# Designing a 64-residue minibinder against a MazEF endonuclease toxin

The target is the mRNA-degrading endonuclease toxin of the MazEF toxin-antitoxin module, from Bacillota.

Target sequence: MSKREYEKEAIIDEKDQDKLINELNSIFPEIKKPFFKKTIDLIKNIPLLIKLHYNSKENKRLQSLDKNKLKQHPIRPTRGQIFNAEIGENIGSELSGNHLVIIMQNDQGNKLAEKVNVLPIEGDGNKGKRPIYEKLTNDDLEWGKIDKDPSRIVITNIMTLDKARLGIRIGKVKKTKMNEISRLLKGQLGL

Starting binder sequence: MLEKVAAYFKEKMPEVYKKLGGDAEKALSLFQQLTGSDDDDDSDEELLYALQYAKRHYDILYGR

Computed backbone of the complex, before any changes:
């Protein structure tokens, strides 16, 4: 099957639909009453993930077909920019849902890569302490605005996201603040 | 680049452009917010591709 045919928006046939139904039916013994809401949230997230996955794959396909026209990724953030992001539905104490994230990756890699390294931001900036959390306020921004002032940067949660998960840019952190965030992150990672 | 971005929004994202008050500078700003790039050195073909990506991305995340 060609890469073009794989990327088509063809709807799966009845045999494959039946297989999906059987897989879904097989999970019912694992779904316990206290966690039913979590299970619904996981399932409701799947259509968005499918769309983001296909958008990421379509971009990769187009880059491979037209080298003179598509040498750079269409999403090219710079270090310190803050984006809205779809983290997705995860487990336990892992971060889930929609959050602001700070781009941590250096600028030279950001024009070509399909992924970025980020630190997530939570509300409740008056809660939590260094080195796990770092307070973020609008005074820390070079430009833009965060709605929840103060917020908190989760230093311990460095993560890699496909760029398709990034929503809109809402601001940029001042260089001096980024230096402090970097210092805390190095300490967390034993560097 | 302003004119090309505004023309694209007017033609391909007309409801969004109307919500922005038909303001070319606001269309450029939204495009920059979607891509994270304030650069103006893209070729016409690279700009068109980025606009097409931004439209698909906007539609997926914000419901058009």
């Amino acid at each position: 099957m060609s890469k073009r045919e794989y990327e088509k928006e063809a709807i799966i046939d009845e045999k494959d639909q039946d297989k999906l139904i059987n897989e879904l039916n097989s999970i019912f013994p694992e779904i316990k009453k206290p966690f039913f809401k979590k299970t619904i949230d996981l399932i409701k997230n799947i259509p968005l993930l499918i769309k983001l996955h296909y958008n990421s794959k379509e971009n990769k396909r187009l880059q491979s077909l037209d080298k003179n026209k598509l040498k750079q990724h269409p999403i090219r953030p710079t270090r310190g920019q803050i984006f809205n992001a779809e983290i997705g539905e995860n487990i336990g104490s892992e971060l889930s849902g929609n959050h602001l994230v700070i781009i941590m990756q250096n600028d030279q890699g950001n024009k070509l890569a399909e992924k970025v390294n980020v630190l997530p931001i939570e509300g409740d900036g008056n809660k939590g302490k260094r080195p796990i959390y770092e307070k973020l306020t609008n005074d820390d921004l070079e430009w833009g605005k965060i709605d929840k002032d103060p917020s908190r940067i989760v230093i311990t949660n460095i993560m890699t996201l496909d760029k398709a998960r990034l929503g809109i840019r809402i601001g940029k952190v001042k260089k001096t603040k980024m230096n402090e965030i970097s210092r805390l992150l190095k300490g967390q990672l034993g560097l | 680049m302003l004119e090309k971005v505004a023309a694209y929004f007017k033609e391909k994202m007309p409801e969004v452009y109307k919500k922005l008050g038909g303001d070319a500078e606001k269309a450029l700003s939204l495009f920059q917010q979607l891509t994270g790039s304030d650069d103006d050195d893209d070729s016409d073909e690279e700009l068109l591709y980025a606009l097409q990506y931004a439209k698909r991305h906007y539609d997926i995340l914000y419901g058009r």

Nobody has measured binding for any of these designs: the structures, contacts and effects described here all come from a computer model's predictions.

## 1. D39E

The first variant changes the binder's Asp39, in the loop between helices 3 and 4, to glutamate. Asp39 makes only a faint contact with the target's Lys111.

The variant ranks about level with the starting design, which therefore stays the working design. Glu39 has no steady contact with the target. Both residues are acidic, and the original contact is so slight that there is probably little to lose.

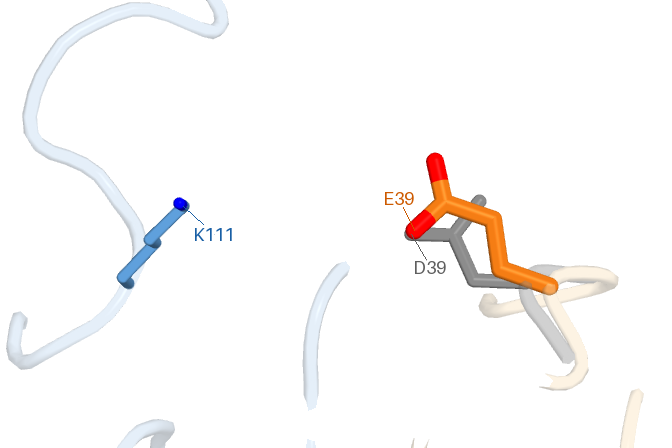
Close-up of D39E with the target's Lys111, showing the old side chain in gray, the new one in orange and the target residue in blue. In every panel, a dashed line is a polar contact in that particular model; the discussion ignores those that don't recur across predictions.

## 2. Q33R

Gln33 sits in helix 3 of the binder, where its backbone hydrogen-bonds with the backbone of the target's Arg169. This mutation puts an arginine there.

Predicted affinity is essentially unchanged, and the working design stays as it is. Arg33 keeps the backbone pairing, and its side chain now packs against the target's Ile168 and Arg169 and hydrogen-bonds to the backbone of Arg169. One possible reason these additions bring no benefit is that they place a second positive charge beside Arg169.

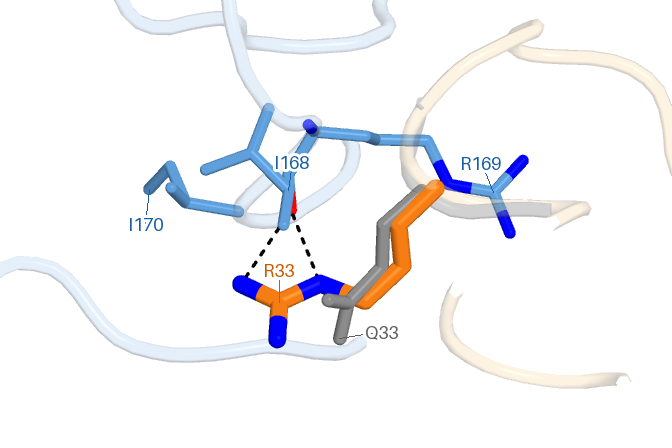
Close-up of Q33R with the target's Ile168, Arg169 and Ile170.

## 3. H57F

His57, in helix 4 of the binder, packs against the target's Ala164, and its side chain hydrogen-bonds to the backbone of Leu166. The mutation replaces it with phenylalanine, another ring but a nonpolar one.

This variant ranks far lower, so the working design is kept. The model no longer finds a binding pose it trusts, which leaves no new contacts to read. A large side chain with no polar group may suit this spot poorly, though the prediction does not show whether size or lost polarity matters more.

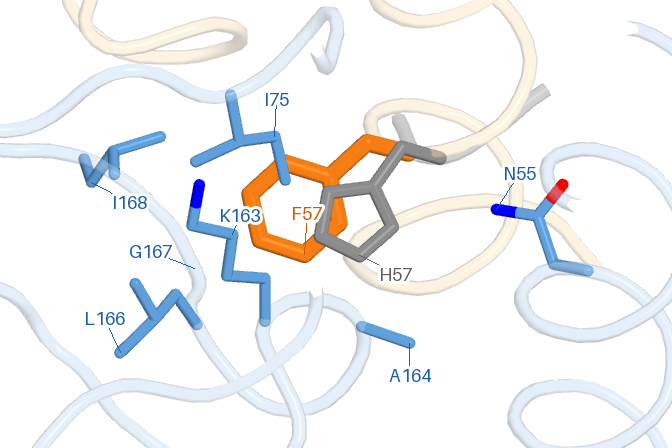
Close-up of H57F, laid onto the earlier design's pose, with the target's Asn55, Ile75, Lys163, Ala164, Leu166, Gly167 and Ile168.

## 4. L61Q

Leu61 lies near the end of helix 4 and grazes several target residues: Leu48, Leu52, Glu86, Leu166 and Gly167. Here it becomes glutamine, similar in length but polar.

The ranking hardly moves, and the working design is not replaced. Gln61 hydrogen-bonds through its side chain to the backbone of the target's Ala164, Arg165 and Leu166, while the binder's Glu46 newly packs against Leu70. The new polar contacts may simply offset the nonpolar ones given up.

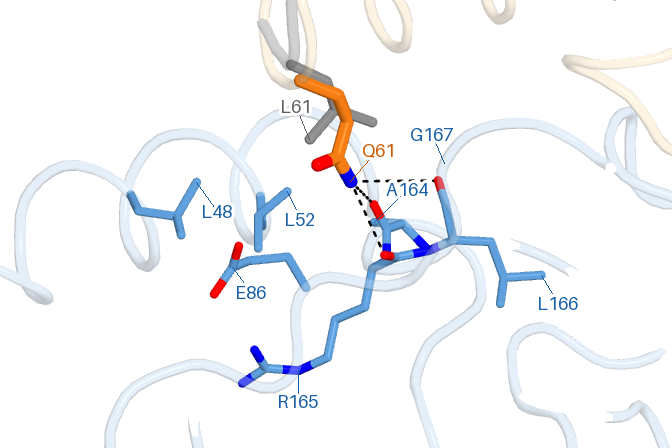
Close-up of L61Q with the target's Leu48, Leu52, Glu86, Ala164, Arg165, Leu166 and Gly167.

## 5. A50M

Ala50, in helix 4, is a short side chain that only just reaches the target's Pro74. The mutation extends it to methionine.

The variant is predicted to improve binding and becomes the working design. Met50 packs against the target's Pro74 and Arg76. Elsewhere, the side chain of the binder's Gln33 gains a hydrogen bond to the backbone of Arg169, and Glu46 forms a salt bridge with Arg76. The likeliest reason is that a longer nonpolar side chain covers Pro74 better than alanine can.

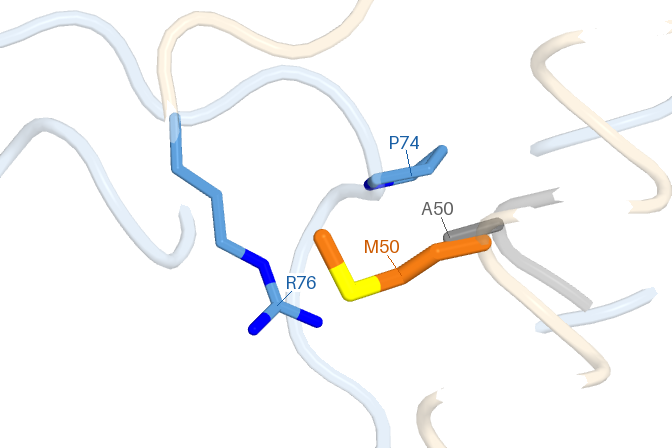
Close-up of A50M with the target's Pro74 and Arg76.

## 6. Q33R

The arginine mutation at position 33 is now made in the Met50 background. Gln33 here packs against the target's Ile168 and Arg169, keeps its backbone pairing with Arg169, and adds a side-chain hydrogen bond to that residue's backbone.

Again the predicted affinity is about the same, and the working design carries on unchanged. Arg33 makes the same set of contacts as the glutamine. Nearby, the binder's His57 gains a hydrogen bond to the backbone of Ala164 but no longer packs against Ile75. With the local contacts matched, the extra charge seems to add nothing.

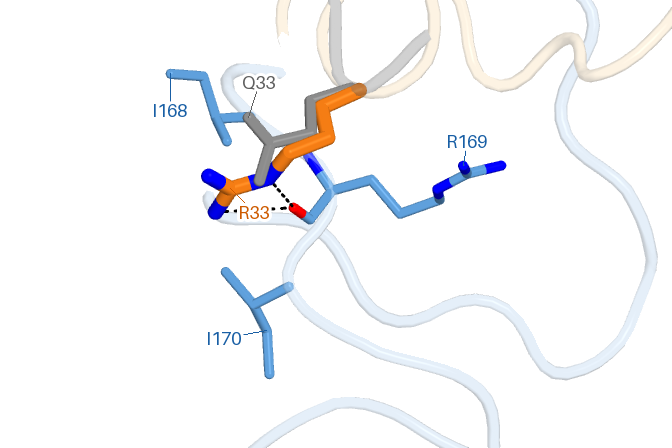
Close-up of Q33R in the Met50 background, with the target's Ile168, Arg169 and Ile170.

## 7. G36Y

Gly36 is in the loop that follows helix 3. It has no side chain, and its backbone hydrogen-bonds to the target's Gln81 and Arg169. The mutation introduces a tyrosine.

Predicted affinity is far lower, and the working design stays. The model gives no trustworthy pose for the variant. A bulky ring probably does not fit where the binder's backbone lies this close to the target.

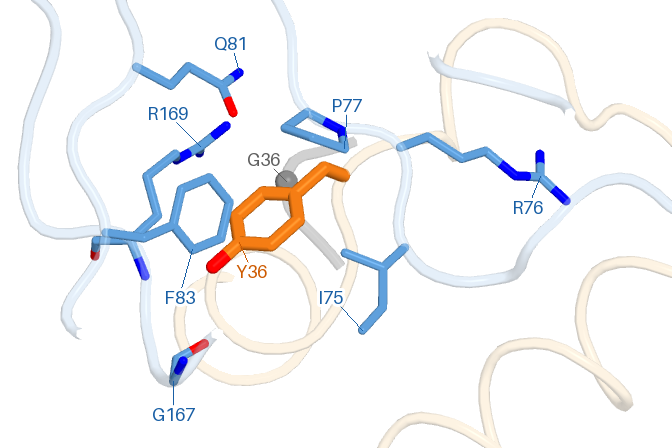
Close-up of G36Y, laid onto the earlier design's pose, with the target's Ile75, Arg76, Pro77, Gln81, Phe83, Gly167 and Arg169.

## 8. L34R

Leu34, in helix 3, lightly touches the target's Ile75, Gly167 and Ile168. This variant replaces it with arginine, which is longer and positively charged.

The mutation is predicted to impair binding severely, so it is not carried forward. No reliable pose remains. A charged side chain is probably a poor match for a largely nonpolar patch, even one where the leucine's own contacts look light.

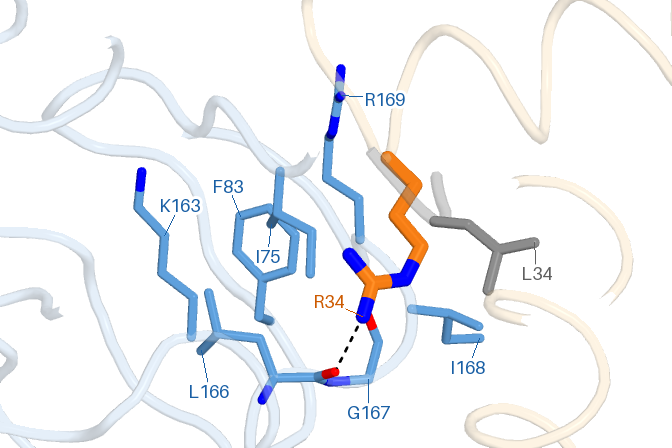
Close-up of L34R with the target's Ile75, Phe83, Lys163, Leu166, Gly167, Ile168 and Arg169.

## 9. E46D

In the working design, Glu46 of helix 4 packs against the target's Arg76 and forms a salt bridge with it. Aspartate keeps the negative charge on a shorter side chain.

The variant ranks about equal to the working design, which remains in place. Asp46 loses both contacts with Arg76 and only skims Lys71. The shorter side chain probably cannot reach Arg76, and the flat result suggests that this salt bridge contributes little to the predicted affinity.

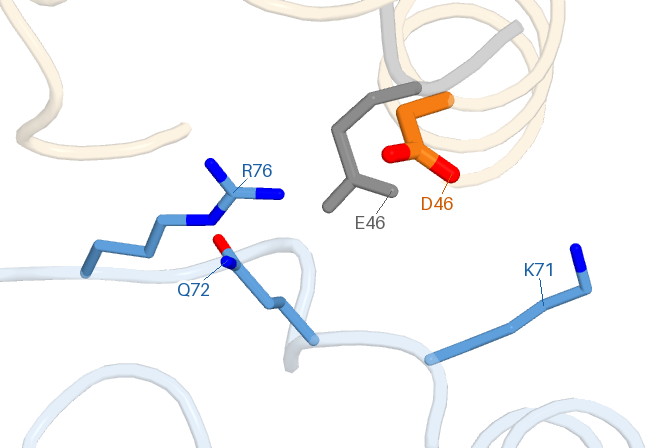
Close-up of E46D with the target's Lys71, Gln72 and Arg76.

## 10. G36V

This variant returns to Gly36, whose backbone hydrogen-bonds to the target's Gln81 and Arg169. The replacement is valine, much smaller than tyrosine.

It ranks far below the working design, which is retained. Once more the model has no confidence in any pose. Since a modest side chain fares as badly as a large one, the likely problem is having any sizeable side chain here at all.

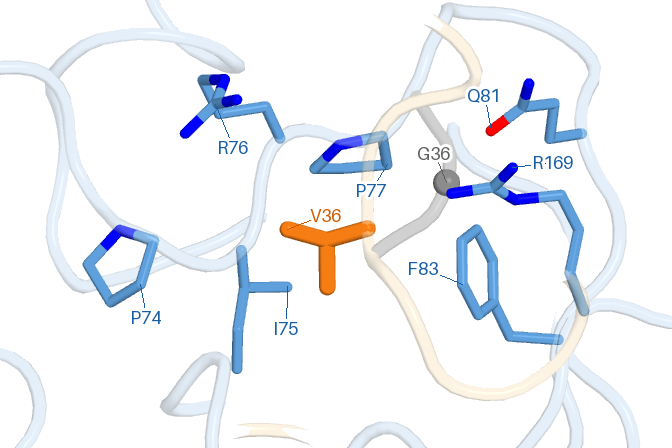
Close-up of G36V with the target's Pro74, Ile75, Arg76, Pro77, Gln81, Phe83 and Arg169.

## 11. L30M

Leu30, in helix 3, has a slight contact with the target's Ile168. The mutation to methionine keeps the side chain nonpolar and close in size.

There is no real change in rank, and the working design stands. Met30 touches Ile168 just as lightly. The side chain of the binder's Gln33 now hydrogen-bonds to the side chain of Arg169 instead of its backbone, and His57 stops packing against Ile75. Such similar side chains would be expected to behave alike.

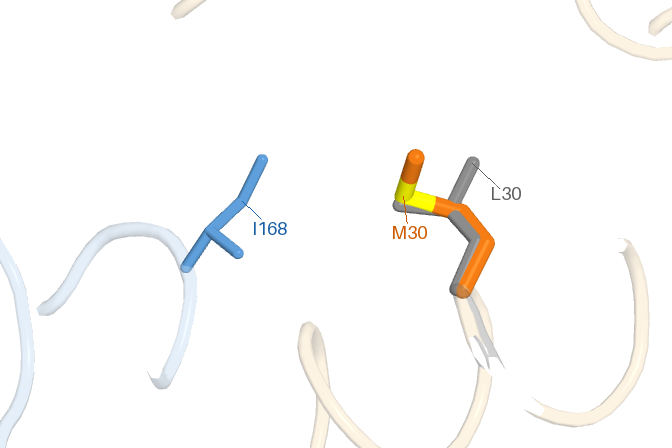
Close-up of L30M with the target's Ile168.

## 12. H57T

His57 now packs against the target's Ile75 and Ala164, and its side chain hydrogen-bonds to the backbone of Leu166. The mutation swaps it for threonine, which is smaller but still polar.

The variant ranks higher and becomes the working design. Thr57 itself merely brushes the target's Asn55 and Leu166. Around it, the binder's Arg56 packs against Asn55 and Tyr62 hydrogen-bonds to Asn84, while Gln33 loses its side-chain hydrogen bond to the backbone of Arg169. Threonine's own contacts do not explain the gain; a smaller residue may let its neighbors settle better.

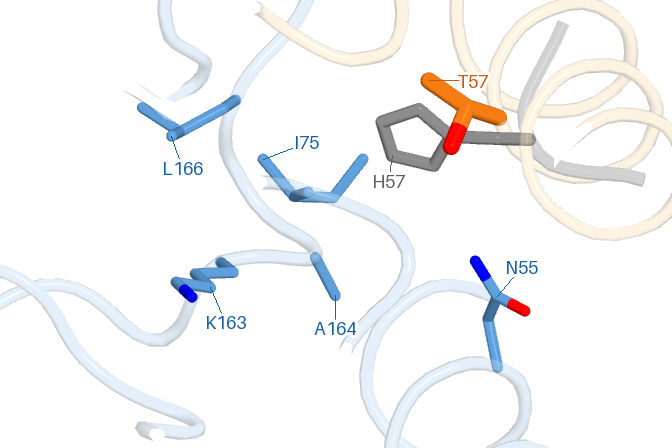
Close-up of H57T with the target's Asn55, Ile75, Lys163, Ala164 and Leu166.

## 13. L30W

Leu30 still only grazes the target's Ile168. This time the replacement is tryptophan, the largest of the natural side chains.

Predicted affinity is lower, and the mutation is dropped. Trp30 does pack against Ile168, joined there by the binder's Gln33, which also hydrogen-bonds to the side chain of Arg169; Ser37 packs against Arg76. In exchange, Leu34 loses its packing on Ile168, Glu46 its hydrogen bond to the backbone of Gln72, and Tyr49 its packing on Lys71. The bulky ring may be crowding Leu34 away from Ile168.

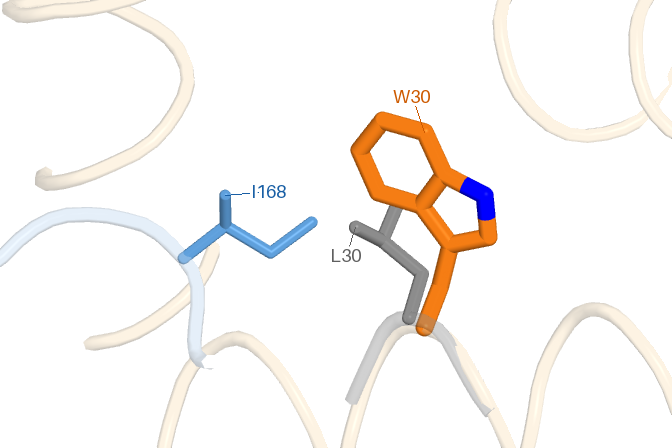
Close-up of L30W with the target's Ile168.

## 14. D39E

Asp39 is mutated to glutamate again, now in the background carrying Met50 and Thr57. Here the aspartate forms a salt bridge with the target's Lys111.

The two designs rank about the same, and the working design is kept. Glu39 has no lasting contact with the target. The binder's Tyr49 moves from packing on Lys71 to packing on Leu70, and Glu46 loses its hydrogen bond to the backbone of Gln72. Losing the salt bridge costs little in the prediction, so the link to Lys111 is probably a minor one.

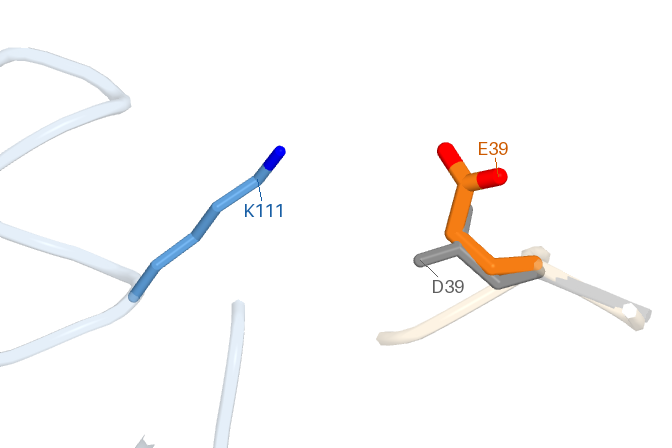
Close-up of D39E in the Met50 and Thr57 background, with the target's Lys111.

## 15. L30Y

Position 30 is tried with tyrosine, an aromatic residue smaller than tryptophan. The leucine it replaces has the same slight contact with the target's Ile168 as before.

This mutation leaves the ranking about where it was, so the working design does not change. Tyr30 packs against Ile168, the side chain of Gln33 hydrogen-bonds to the backbone of Arg169, and Ser37 packs against Arg76; Glu46 loses its hydrogen bond to the backbone of Gln72. Unlike with tryptophan, Leu34 keeps its packing on Ile168, perhaps because the smaller ring leaves it room.

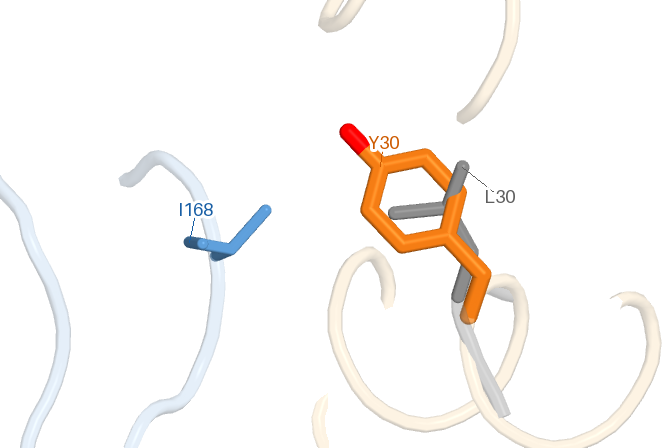
Close-up of L30Y with the target's Ile168.

## 16. I60H

Ile60, in helix 4, packs against the target's Lys51, Leu52 and Asn55. The mutation replaces this nonpolar side chain with histidine, a polar ring.

The variant is predicted to bind far worse, and the working design holds its place. The model cannot settle on a credible pose. Histidine probably makes a poor substitute for the nonpolar packing that isoleucine provides.

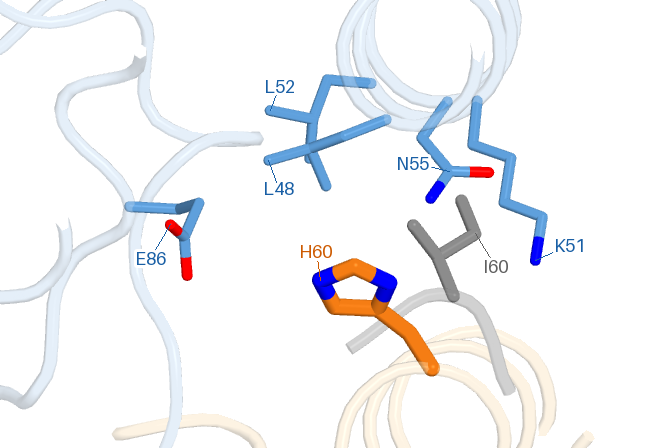
Close-up of I60H with the target's Leu48, Lys51, Leu52, Asn55 and Glu86.

## 17. Y49F

Tyr49, in helix 4, hydrogen-bonds to the target's Asn59 and packs against Leu62, Lys71 and Pro74. Phenylalanine keeps the ring and removes the hydroxyl.

Little changes in the ranking, and the working design remains. Phe49 packs against the target's Leu62, Gln63 and Pro74, without the hydrogen bond, and Glu46 loses its own to the backbone of Gln72. The aromatic ring probably matters more here than the hydroxyl.

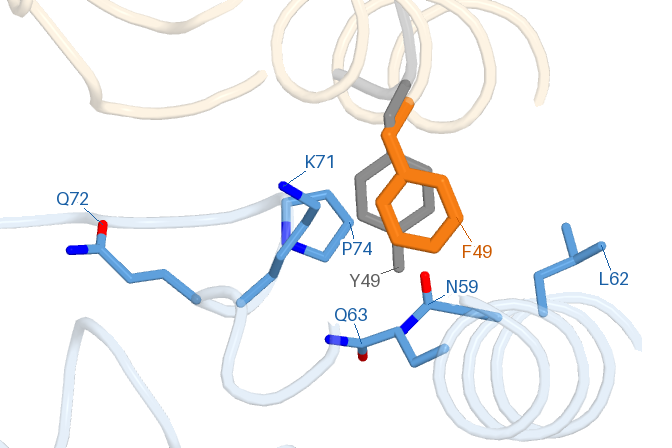
Close-up of Y49F with the target's Asn59, Leu62, Gln63, Lys71, Gln72 and Pro74.

## 18. E45R

Glu45, in helix 4, forms a salt bridge with the target's Lys71. Mutating it to arginine reverses the charge.

The variant is predicted to improve binding, and it takes over as the working design. Arg45 forms a salt bridge with the target's Asp66, packs against Asn68 and hydrogen-bonds to that residue's backbone. Among its neighbors, Glu46 packs against Leu70 but loses its hydrogen bond to the backbone of Gln72, while Tyr49 gives up Asn59 and Lys71 for packing on Gln63 and a hydrogen bond to Asp66. A likely reason is that a positive side chain can pair with Asp66, which glutamate could not.

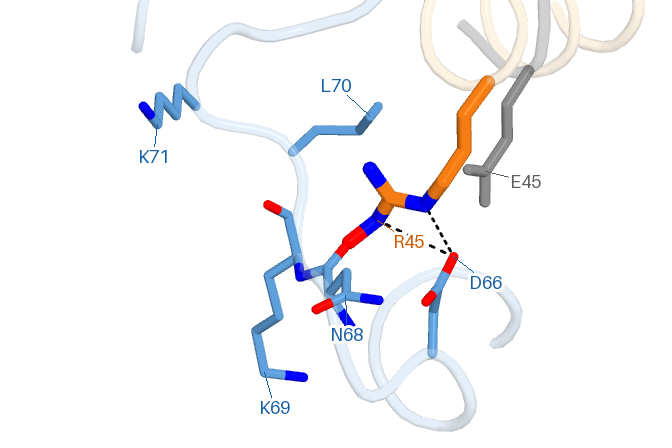
Close-up of E45R with the target's Asp66, Asn68, Lys69, Leu70 and Lys71.

## The best design

The best design carries three mutations relative to the start: A50M, H57T and E45R. It ranks far above the starting design, and the model is confident of its interface.

Best binder sequence: MLEKVAAYFKEKMPEVYKKLGGDAEKALSLFQQLTGSDDDDDSDRELLYMLQYAKRTYDILYGR

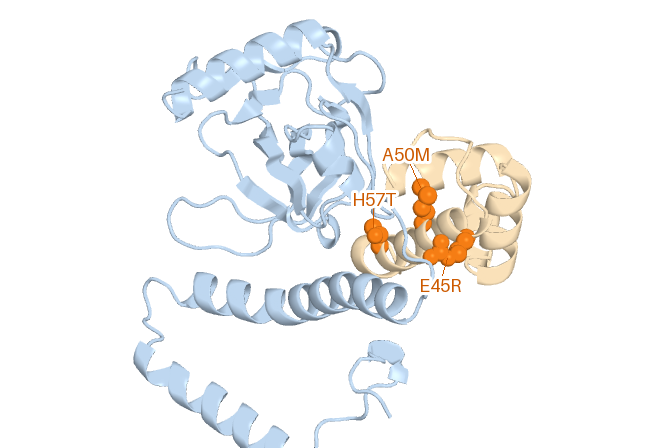
The whole complex of the best design, with the target in pale blue, the binder in pale orange and the side chains that differ from the start shown as orange spheres.

## What this target wants from a binder

The predictions favor a binder that sets two helices and the loop between them against the target. In that loop, position 36 should stay glycine: its backbone hydrogen-bonds to the target's Gln81 and Arg169, and both valine and tyrosine are predicted to be ruinous. Position 34 calls for a nonpolar side chain near Ile168, and arginine there fares very badly. Position 60 likewise favors isoleucine against Lys51, Leu52 and Asn55, not histidine.

Along helix 4, position 50 benefits from a long nonpolar side chain that covers Pro74 and Arg76. Position 49 wants an aromatic ring, with or without the hydroxyl. At position 45, a positive charge that can reach Asp66 is predicted to do better than a negative one facing Lys71. Position 57 favors small, polar threonine over histidine and rejects phenylalanine, although the contacts do not make clear why.

Other positions are more forgiving. Position 30 accepts leucine, methionine or tyrosine, but tryptophan appears too large. Glutamine or arginine serves equally at 33, leucine or glutamine at 61, and aspartate or glutamate at both 39 and 46, so these sites offer little to gain from the swaps tried. Asp38 and Asp42, which form salt bridges with Arg169 and Arg76, and Tyr53 and Tyr62, which pack against the target, also belong to the predicted interface. None of these four was varied, so their importance remains untested even in the model.